The target is a PqqD family protein from Pseudomonas.

Target sequence: MPHLAANSHVIRSPELIATEMDGDIVMMHVRSGQYFGISGVGPRLWALLERPMTIEQMTNTIVSEYKVDEQTCRGDILIFVQALLDQGAAQII

Starting nanobody (VHH), numbered sequentially along the chain: DVQLVESGGGLVQPGGSLRLSCAASGFTFSRYNMGWFRQAPGKEREFIGAISSDGSKTYYAVSEKGRFTISRDNSKNTLYLQMNSLRPEDTAVYYCAAVPVGFRVDGEGSYLYWGQGTLVTVSS

Computed backbone of the complex, before any changes:
């Protein structure tokens, strides 16, 4: 089980197919055929993970683009990224 | 350990009402969107509805609009489903499930944690 450290860099996994649909993103594992969707802030976070990112970098970007509380934002990003790691949609490098 | 435990299922007459509860532990309940699903015998699991992490937004499948109400109490780590005007076709095992903010709420593949289910039987 991947574990996030303070300075972990996270990037998209190459093992998923992602398709944009009306602002949402549908993702499918190539091997299992299992799929899920992301919406709301999720697509923006997914876009940021095209390159290696830390939780702090993602948080700083989102708070600069939206009028949101930093502590709440950081917590939500942490949970979202951990969920991507657990599903194999992202990886730590 | 993450646990989601549904309760409140049972036998109810058509036209009756039933309130399901889902007790959550092992994760920060207030940071997850929560959903209700059901599975009738021989059918695929279907989405009923969901509620945002802070309770400010609810989402309902078109077929269930108006009869079911989803609520949550973050101080008690509990999710609720109020079901009114129950019909025999509502007979199913009902599941609660948790999904992080940023994921779609209407697809079961997005949900990370699932309860074991509670049986609701609507019959004369």
């Amino acid at each position: 089980m991947p574990h996030l450290a303070a300075n972990s860099h996270v990037i998209r996994s190459p093992e998923l197919i992602a398709t944009e649909m009306d602002g949402d993103i549908v993702m499918m594992h190539v091997r299992s055929g299992q799929y899920f969707g992301i919406s709301g802030v999720g697509p923006r976070l997914w876009a940021l993970l095209e390159r290696p990112m830390t939780i702090e970098q993602m948080t700083n970007t989102i708070v600069s683009e939206y009028k949101v509380d930093e502590q709440t934002c950081r917590g939500d990003i942490l949970i979202f990224v951990q969920a991507l790691l657990d599903q194999g949609a992202a990886q730590i490098i | 350990d993450v646990q989601l435990v549904e309760s409140g299922g049972g036998l109810v007459q058509p036209g009756g009402s039933l309130r399901l509860s889902c007790a959550a532990s092992g994760f920060t309940f207030s940071r997850y969107n929560m959903g209700w699903f059901r599975q009738a015998p021989g059918k695929e699991r279907e989405f009923i509805g969901a509620i945002s992490s802070d309770g400010s937004k609810t989402y309902y499948a078109v077929s269930e609009k108006g009869r079911f109400t989803i609520s949550r109490d973050n101080s008690k780590n509990t999710l609720y489903l109020q079901m009114n005007s129950l019909r025999p076709e509502d007979t199913a095992v009902y599941y609660c499930a948790a999904v992080p903010v940023g994921f779609r709420v209407d697809g079961e593949g997005s949900y990370l944690y699932w309860g074991q289910g509670t049986l609701v039987t609507v019959s004369s």

All structures and all effects of sequence changes described here come from computational prediction, not from measurement.

## Round 1: Phe103Tyr

The starting design is the first template, the sequence in which changes are made and against which they are judged. Its CDR3 residue Phe103 rests in a hydrophobic patch formed by target Phe36, Ile38, Phe80, Ala83 and Leu84. Changing it to tyrosine adds a hydroxyl to the ring.

Predicted affinity falls sharply, and phenylalanine stays. Tyr103 keeps most of the packing but gives up that with target Leu84, and it hydrogen bonds to the backbone of Phe80 and Leu84. These bonds probably do not repay the cost of burying a polar group in such nonpolar surroundings.

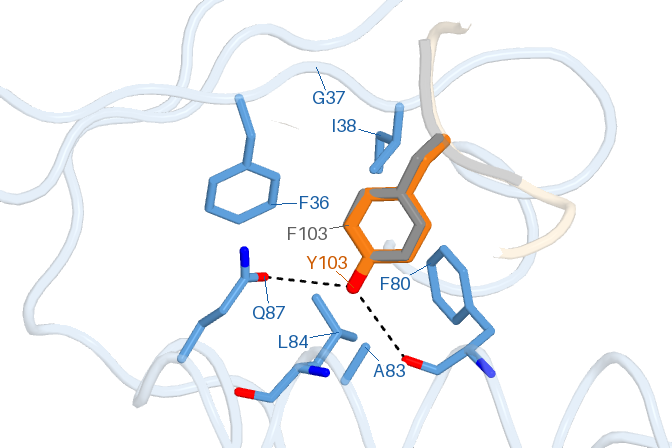
Phe103Tyr, with the old side chain in gray, the new one in orange, and target residues including Phe36, Phe80 and Leu84 in blue. Each close-up shows one of several predicted models, with close polar atoms joined by dashes; the description keeps to bonds found in a majority of the models.

## Round 2: Val101Tyr

Val101 in CDR3 only grazes target Asp76 and Phe80. With the much larger tyrosine in its place, predicted affinity falls, so the template keeps valine.

Tyr101 lies against target Val41 and Asp76, while the binder's neighboring Pro100 moves its contact from target Ile79 to Ala83. This suggests that making room for the ring displaces the loop, at a cost that outweighs the added packing.

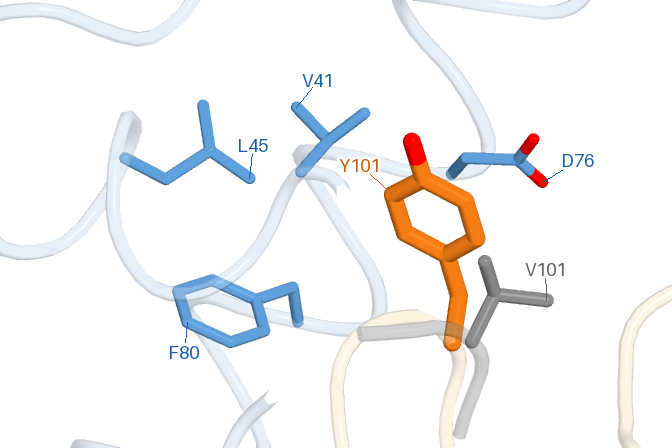
Val101Tyr beside target Val41, Leu45, Asp76 and Phe80.

## Round 3: Arg104Ala

Arg104 in CDR3 contacts target Asp24, Gly37 and Ile38, forming a salt bridge with Asp24 and a backbone-to-backbone hydrogen bond with Gly37. Alanine cuts its side chain back to a methyl group.

Predicted affinity is essentially unchanged, and the change is not adopted. Ala104 loses the salt bridge and the packing with target Asp24 and Ile38, but still touches Gly37 and bonds to it. The main chain therefore seems to matter more here than the charge.

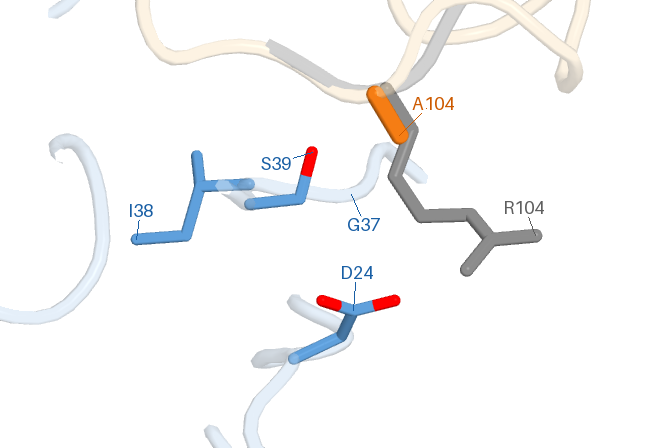
Arg104Ala with target Asp24, Gly37, Ile38 and Ser39.

## Round 4: Pro100Lys

Pro100 in CDR3 sits against Ile79 on a target helix. Lysine replaces its compact ring with a long, flexible, positively charged chain.

The result is a steep fall in predicted affinity, and proline is retained. The variant has no reliable modelled pose, so its contacts cannot be read. Proline restricts the backbone, and it may be needed to hold CDR3 in a shape that fits the target.

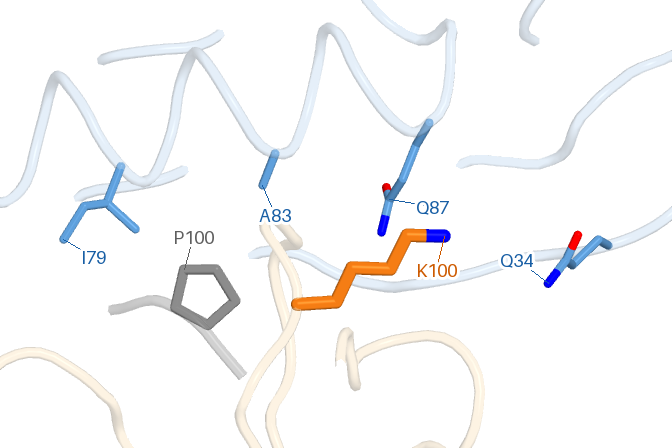
Pro100Lys laid onto the template's pose, near target Ile79, Ala83 and Gln87.

## Round 5: Arg31Gln

In CDR1, Arg31 forms a salt bridge with target Asp76, hydrogen bonds to the backbone of Thr72, and lies along Gly75 and Ile79. Glutamine is shorter and uncharged.

Predicted affinity holds about level, and arginine remains in the template. Gln31 keeps only the contact with target Ile79. Arginine's polar interactions apparently bring little net benefit, perhaps because forming them means shedding water and immobilizing a long side chain.

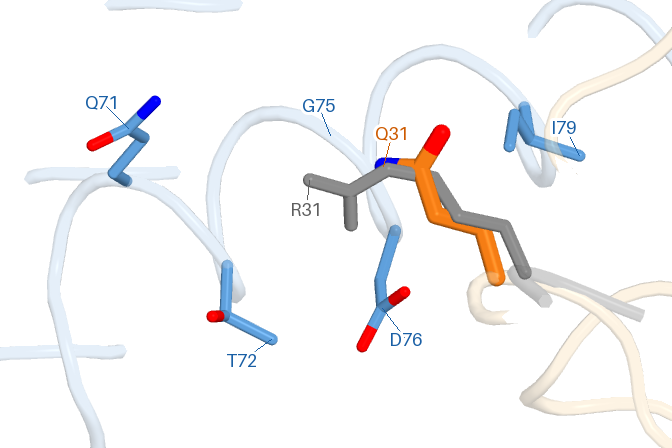
Arg31Gln alongside target Thr72, Gly75, Asp76 and Ile79.

## Round 6: Arg104Ile

The binder's Arg104, which pairs with target Asp24 and touches Gly37 and Ile38, now becomes isoleucine. Predicted affinity falls, and the change is set aside.

Ile104 preserves the backbone bond to target Gly37 and contacts both Gly37 and Ile38. The missing salt bridge is an unlikely explanation, since alanine lacks it too. More plausibly, a side chain that branches close to the backbone fits poorly where the two main chains meet.

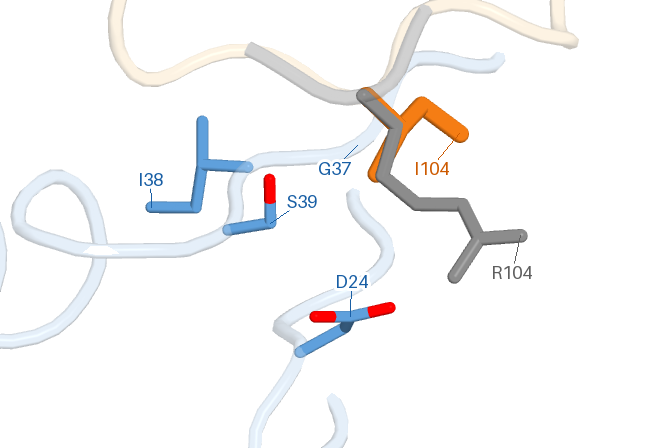
Arg104Ile with target Asp24, Gly37, Ile38 and Ser39.

## Round 7: Pro100Tyr

Tyrosine puts a broad aromatic ring where the binder's Pro100 meets target Ile79. Predicted affinity falls a long way, leaving the template as it is.

The variant cannot be placed on the target with confidence. Lysine and tyrosine differ greatly in chemistry, so the likely cause is something they share: both are larger than proline, and neither constrains the backbone as it does.

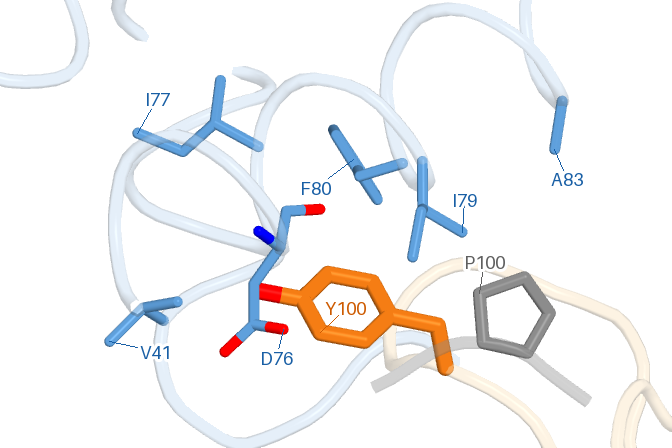
Pro100Tyr near target Asp76, Ile79, Phe80 and Ala83.

## Round 8: Phe103Leu

The binder's Phe103, seated among target Phe36, Ile38, Phe80, Ala83 and Leu84, is changed to leucine, which is also hydrophobic but smaller and not aromatic.

There is a large fall in predicted affinity, and phenylalanine stays. No dependable pose emerges to show why. Taken with the tyrosine result, this suggests that the patch needs a side chain that is both large and nonpolar at its tip.

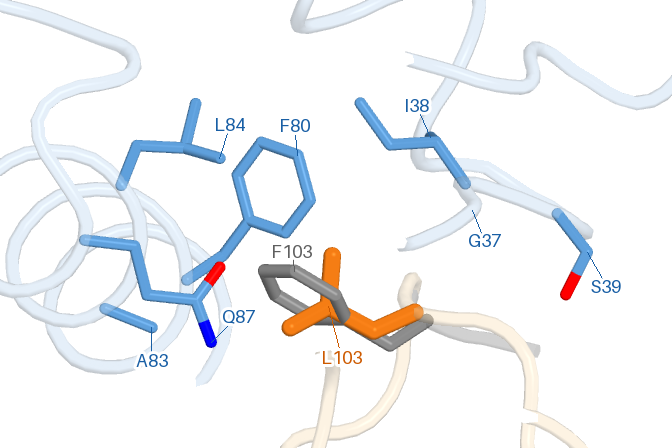
Phe103Leu among target Ile38, Phe80, Ala83 and Leu84.

## Round 9: Gly107Ile

Gly107 in CDR3 has no side chain and makes no consistent contact with the target. When it becomes isoleucine, predicted affinity rises, and this variant becomes the template.

Ile107 packs against Tyr35 and Phe36 on a target strand, and the binder's Arg104 gains a contact with target Ser39. The gain probably comes from covering aromatic surface that glycine leaves unused, extending the hydrophobic interface around the binder's Phe103.

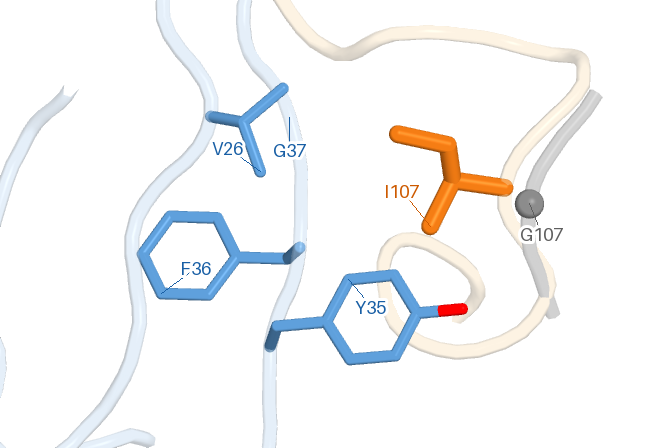
Gly107Ile beside target Val26, Tyr35, Phe36 and Gly37.

## Round 10: Ser110Asn

Ser110 in CDR3 hydrogen bonds to the backbone of target Gly37. Asparagine exchanges its hydroxyl for a larger amide. Predicted affinity falls, and serine is kept.

Asn110 still bonds to target Gly37 and now also touches Phe36. However, the binder's Phe103 loses its own contact with Phe36, and its Val101 loses packing with target Asp76. The extra bulk appears to unsettle other parts of the loop.

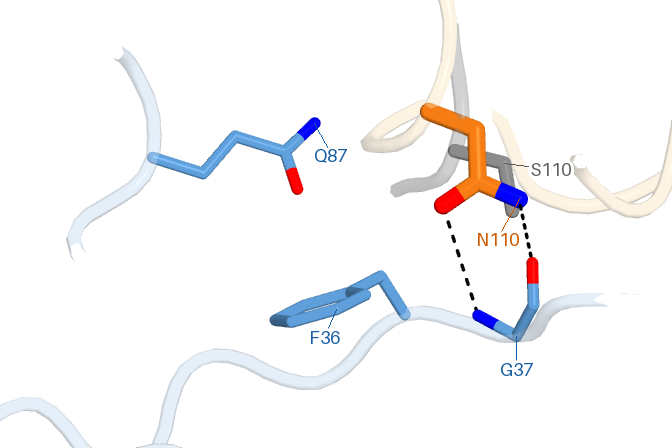
Ser110Asn with target Phe36, Gly37 and Gln87.

## Round 11: Ser110Asp

The same serine, with its bond to target Gly37, is next replaced by negatively charged aspartate. Predicted affinity falls sharply, and the template is unaltered.

The modelled pose is too uncertain to supply contacts. Aspartate is about the size of asparagine, so charge is the likely additional burden. A carboxylate is costly to bury and, unlike a hydroxyl or an amide, cannot donate a hydrogen bond.

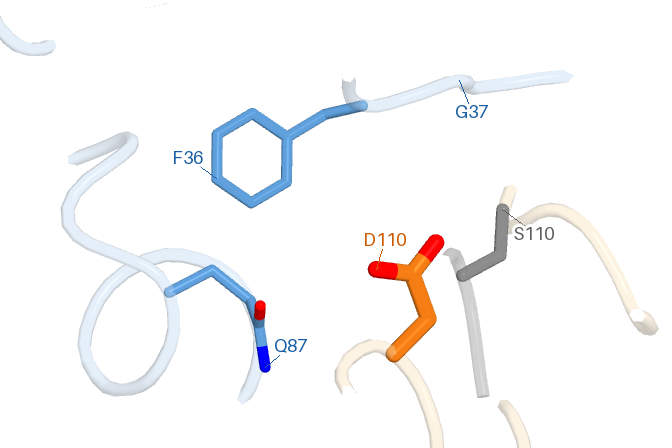
Ser110Asp with target Phe36, Gly37 and Gln87.

## Round 12: Pro100His

Histidine brings a polar aromatic ring to binder position 100, where proline touches target Ile79. A large fall in predicted affinity follows, and proline again stays.

As with lysine and tyrosine, no trustworthy pose is found. The pattern fits a structural role for proline, although these bulky replacements cannot distinguish a need for rigidity from a simple lack of space.

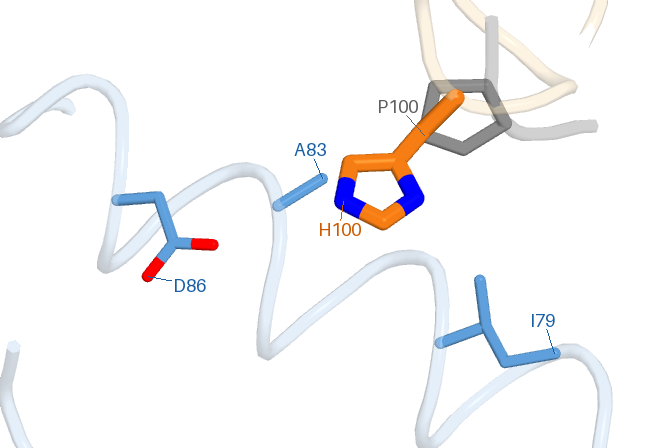
Pro100His near target Ile79, Ala83 and Asp86.

## Round 13: Arg31His

The binder's Arg31, salt-bridged to target Asp76 and in contact with Thr72, Gly75 and Ile79, is changed to histidine. Predicted affinity rises, and His31 joins Ile107 in the template.

His31 lies against target Thr72, Gly75 and Ile79, and a hydrogen bond to Asp76 replaces the salt bridge. Its compact ring may engage this helix with less loss of flexibility than arginine, while holding contacts that glutamine does not make.

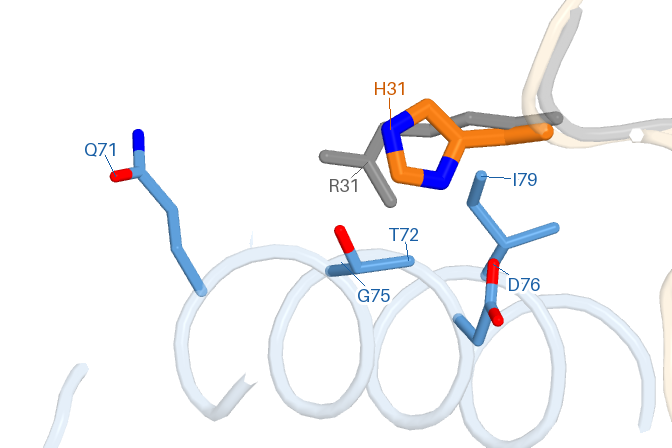
Arg31His alongside target Thr72, Gly75, Asp76 and Ile79.

## Round 14: Leu112Ser

In the current template, Leu112 near the end of CDR3 rests against target Ala83. Serine makes the position small and polar. Predicted affinity rises, and the change is carried forward.

Ser112 only brushes target Ala83, but the backbone of the binder's Gly109 gains a hydrogen bond to target Gln87. The benefit may thus be indirect, with the smaller residue letting the loop settle differently against the target.

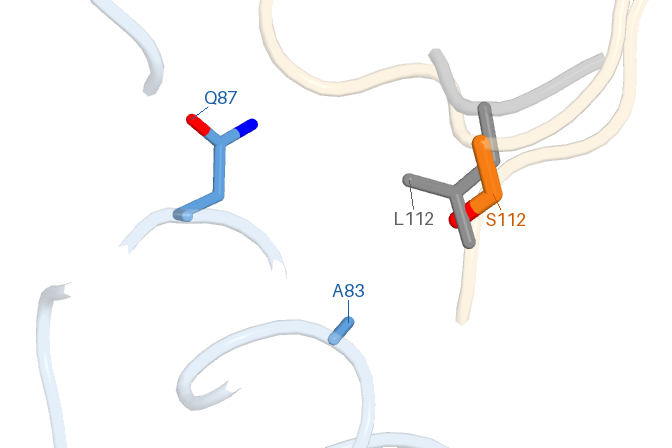
Leu112Ser with target Ala83 and Gln87.

## Round 15: Phe103Leu

Leucine is tried again at binder position 103, now in a template carrying His31, Ile107 and Ser112. The phenylalanine still contacts target Phe36, Ile38, Phe80, Ala83 and Leu84.

Once more predicted affinity falls steeply, and Phe103 is retained. This time the contacts can be read: Leu103 reaches target Ile38 and Phe80 but loses Phe36, Ala83 and Leu84. Leucine seems to underfill the patch, and the gains elsewhere do not make the ring dispensable.

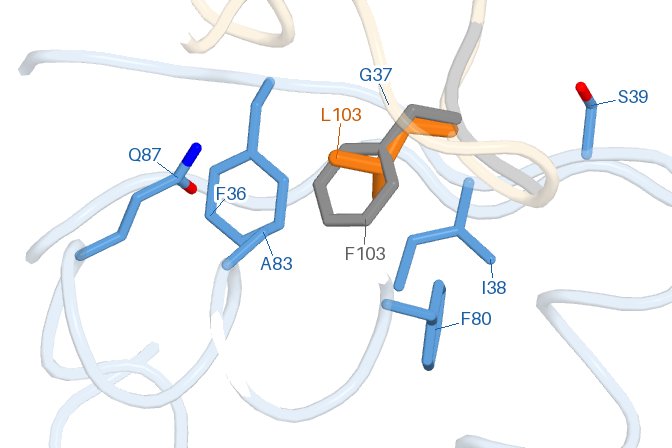
Phe103Leu among target Phe36, Ile38, Phe80 and Ala83.

## Round 16: Ser112Gln

The binder's Ser112, in glancing contact with target Ala83, becomes the longer but still polar glutamine. Predicted affinity falls, so serine stays.

Gln112 makes only a faint contact with target Asp86, and the bond between binder Gly109 and target Gln87 disappears. That bond is also absent with leucine, suggesting that larger side chains here hinder the loop's approach.

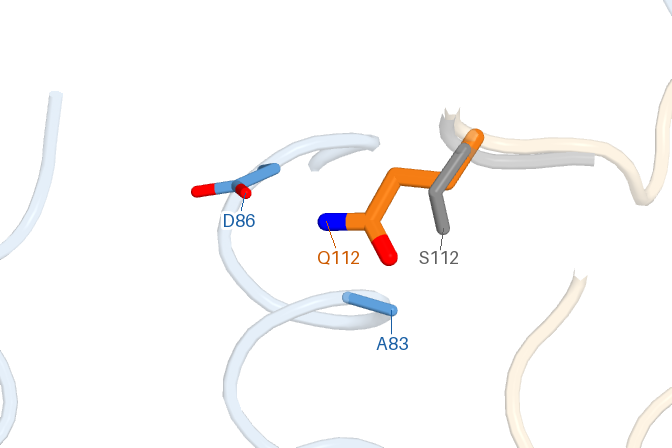
Ser112Gln near target Ala83 and Asp86.

## Round 17: Ser112Ala

Alanine removes just the hydroxyl from the binder's Ser112, which lightly touches target Ala83. This brings a fall in predicted affinity, and the template keeps serine.

Ala112 has no persistent contact with the target, a difference too small to explain the result well. Small size alone seems insufficient, and the hydroxyl may help through solvation or by supporting the loop's shape.

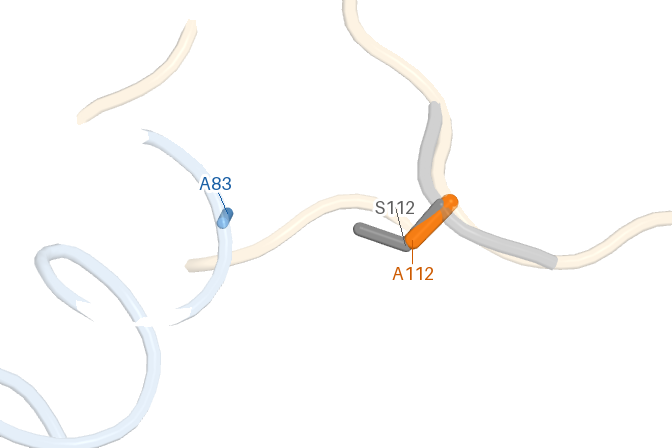
Ser112Ala beside target Ala83.

## Round 18: Gly109Asn

Gly109 in CDR3 hydrogen bonds through its backbone to target Gln87. With asparagine here, predicted affinity falls, and glycine is kept.

Asn109 maintains that bond and adds another to the backbone of target Tyr35, so the contacts do not account for the loss. One possibility is that the loop needs a backbone conformation that glycine adopts more easily.

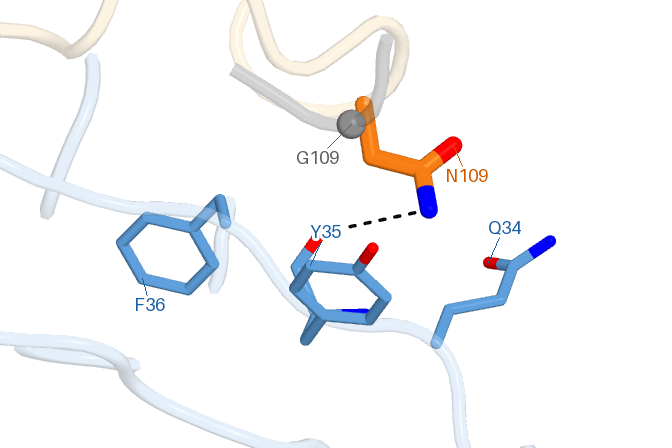
Gly109Asn near target Gln34, Tyr35 and Phe36.

## The final design

The best design of the series carries Arg31His, Gly107Ile and Leu112Ser. Its predicted affinity is far above that of the starting nanobody, and its interface is modelled with confidence.

Final sequence: DVQLVESGGGLVQPGGSLRLSCAASGFTFSHYNMGWFRQAPGKEREFIGAISSDGSKTYYAVSEKGRFTISRDNSKNTLYLQMNSLRPEDTAVYYCAAVPVGFRVDIEGSYSYWGQGTLVTVSS

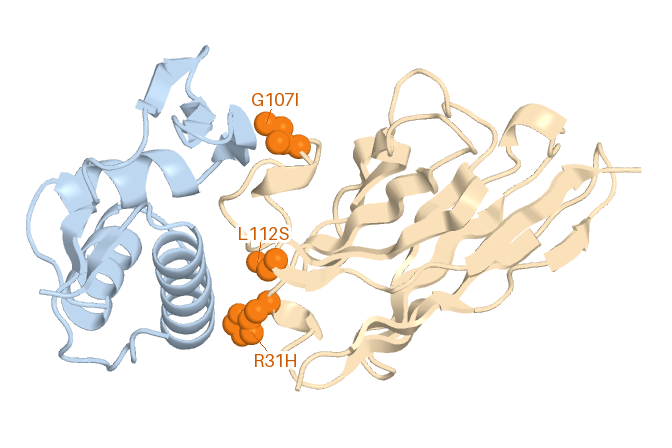
The final complex, with the target in pale blue, the binder in pale orange, and the side chains that differ from the start as orange spheres.

## What the target wants from a binder

The predictions favor a CDR3 that covers the hydrophobic surface spanning the target's strand at Tyr35 to Ile38 and its helix at Ile79 to Leu84. On the binder, this calls for phenylalanine at 103, proline at 100 and a hydrophobic side chain such as isoleucine at 107. In CDR1, histidine is the preferred residue tried at 31, where it packs along the helix and bonds to target Asp76.

Around this core, the favored binder uses the backbones of Gly102, Arg104 and Gly109 to hydrogen bond to target Ser39, Gly37 and Gln87, respectively. Small, polar serine is preferred at binder positions 110 and 112, whereas the salt bridges from positions 31 and 104 appear dispensable.

The predictions disfavor a smaller or hydroxyl-tipped side chain at binder position 103, isoleucine at 104, negative charge at 110, loss of the hydroxyl at 112, and added bulk at 100, 101, 109, 110 or 112. A new contact seems most likely to raise predicted affinity when it leaves the existing fit of the loop intact.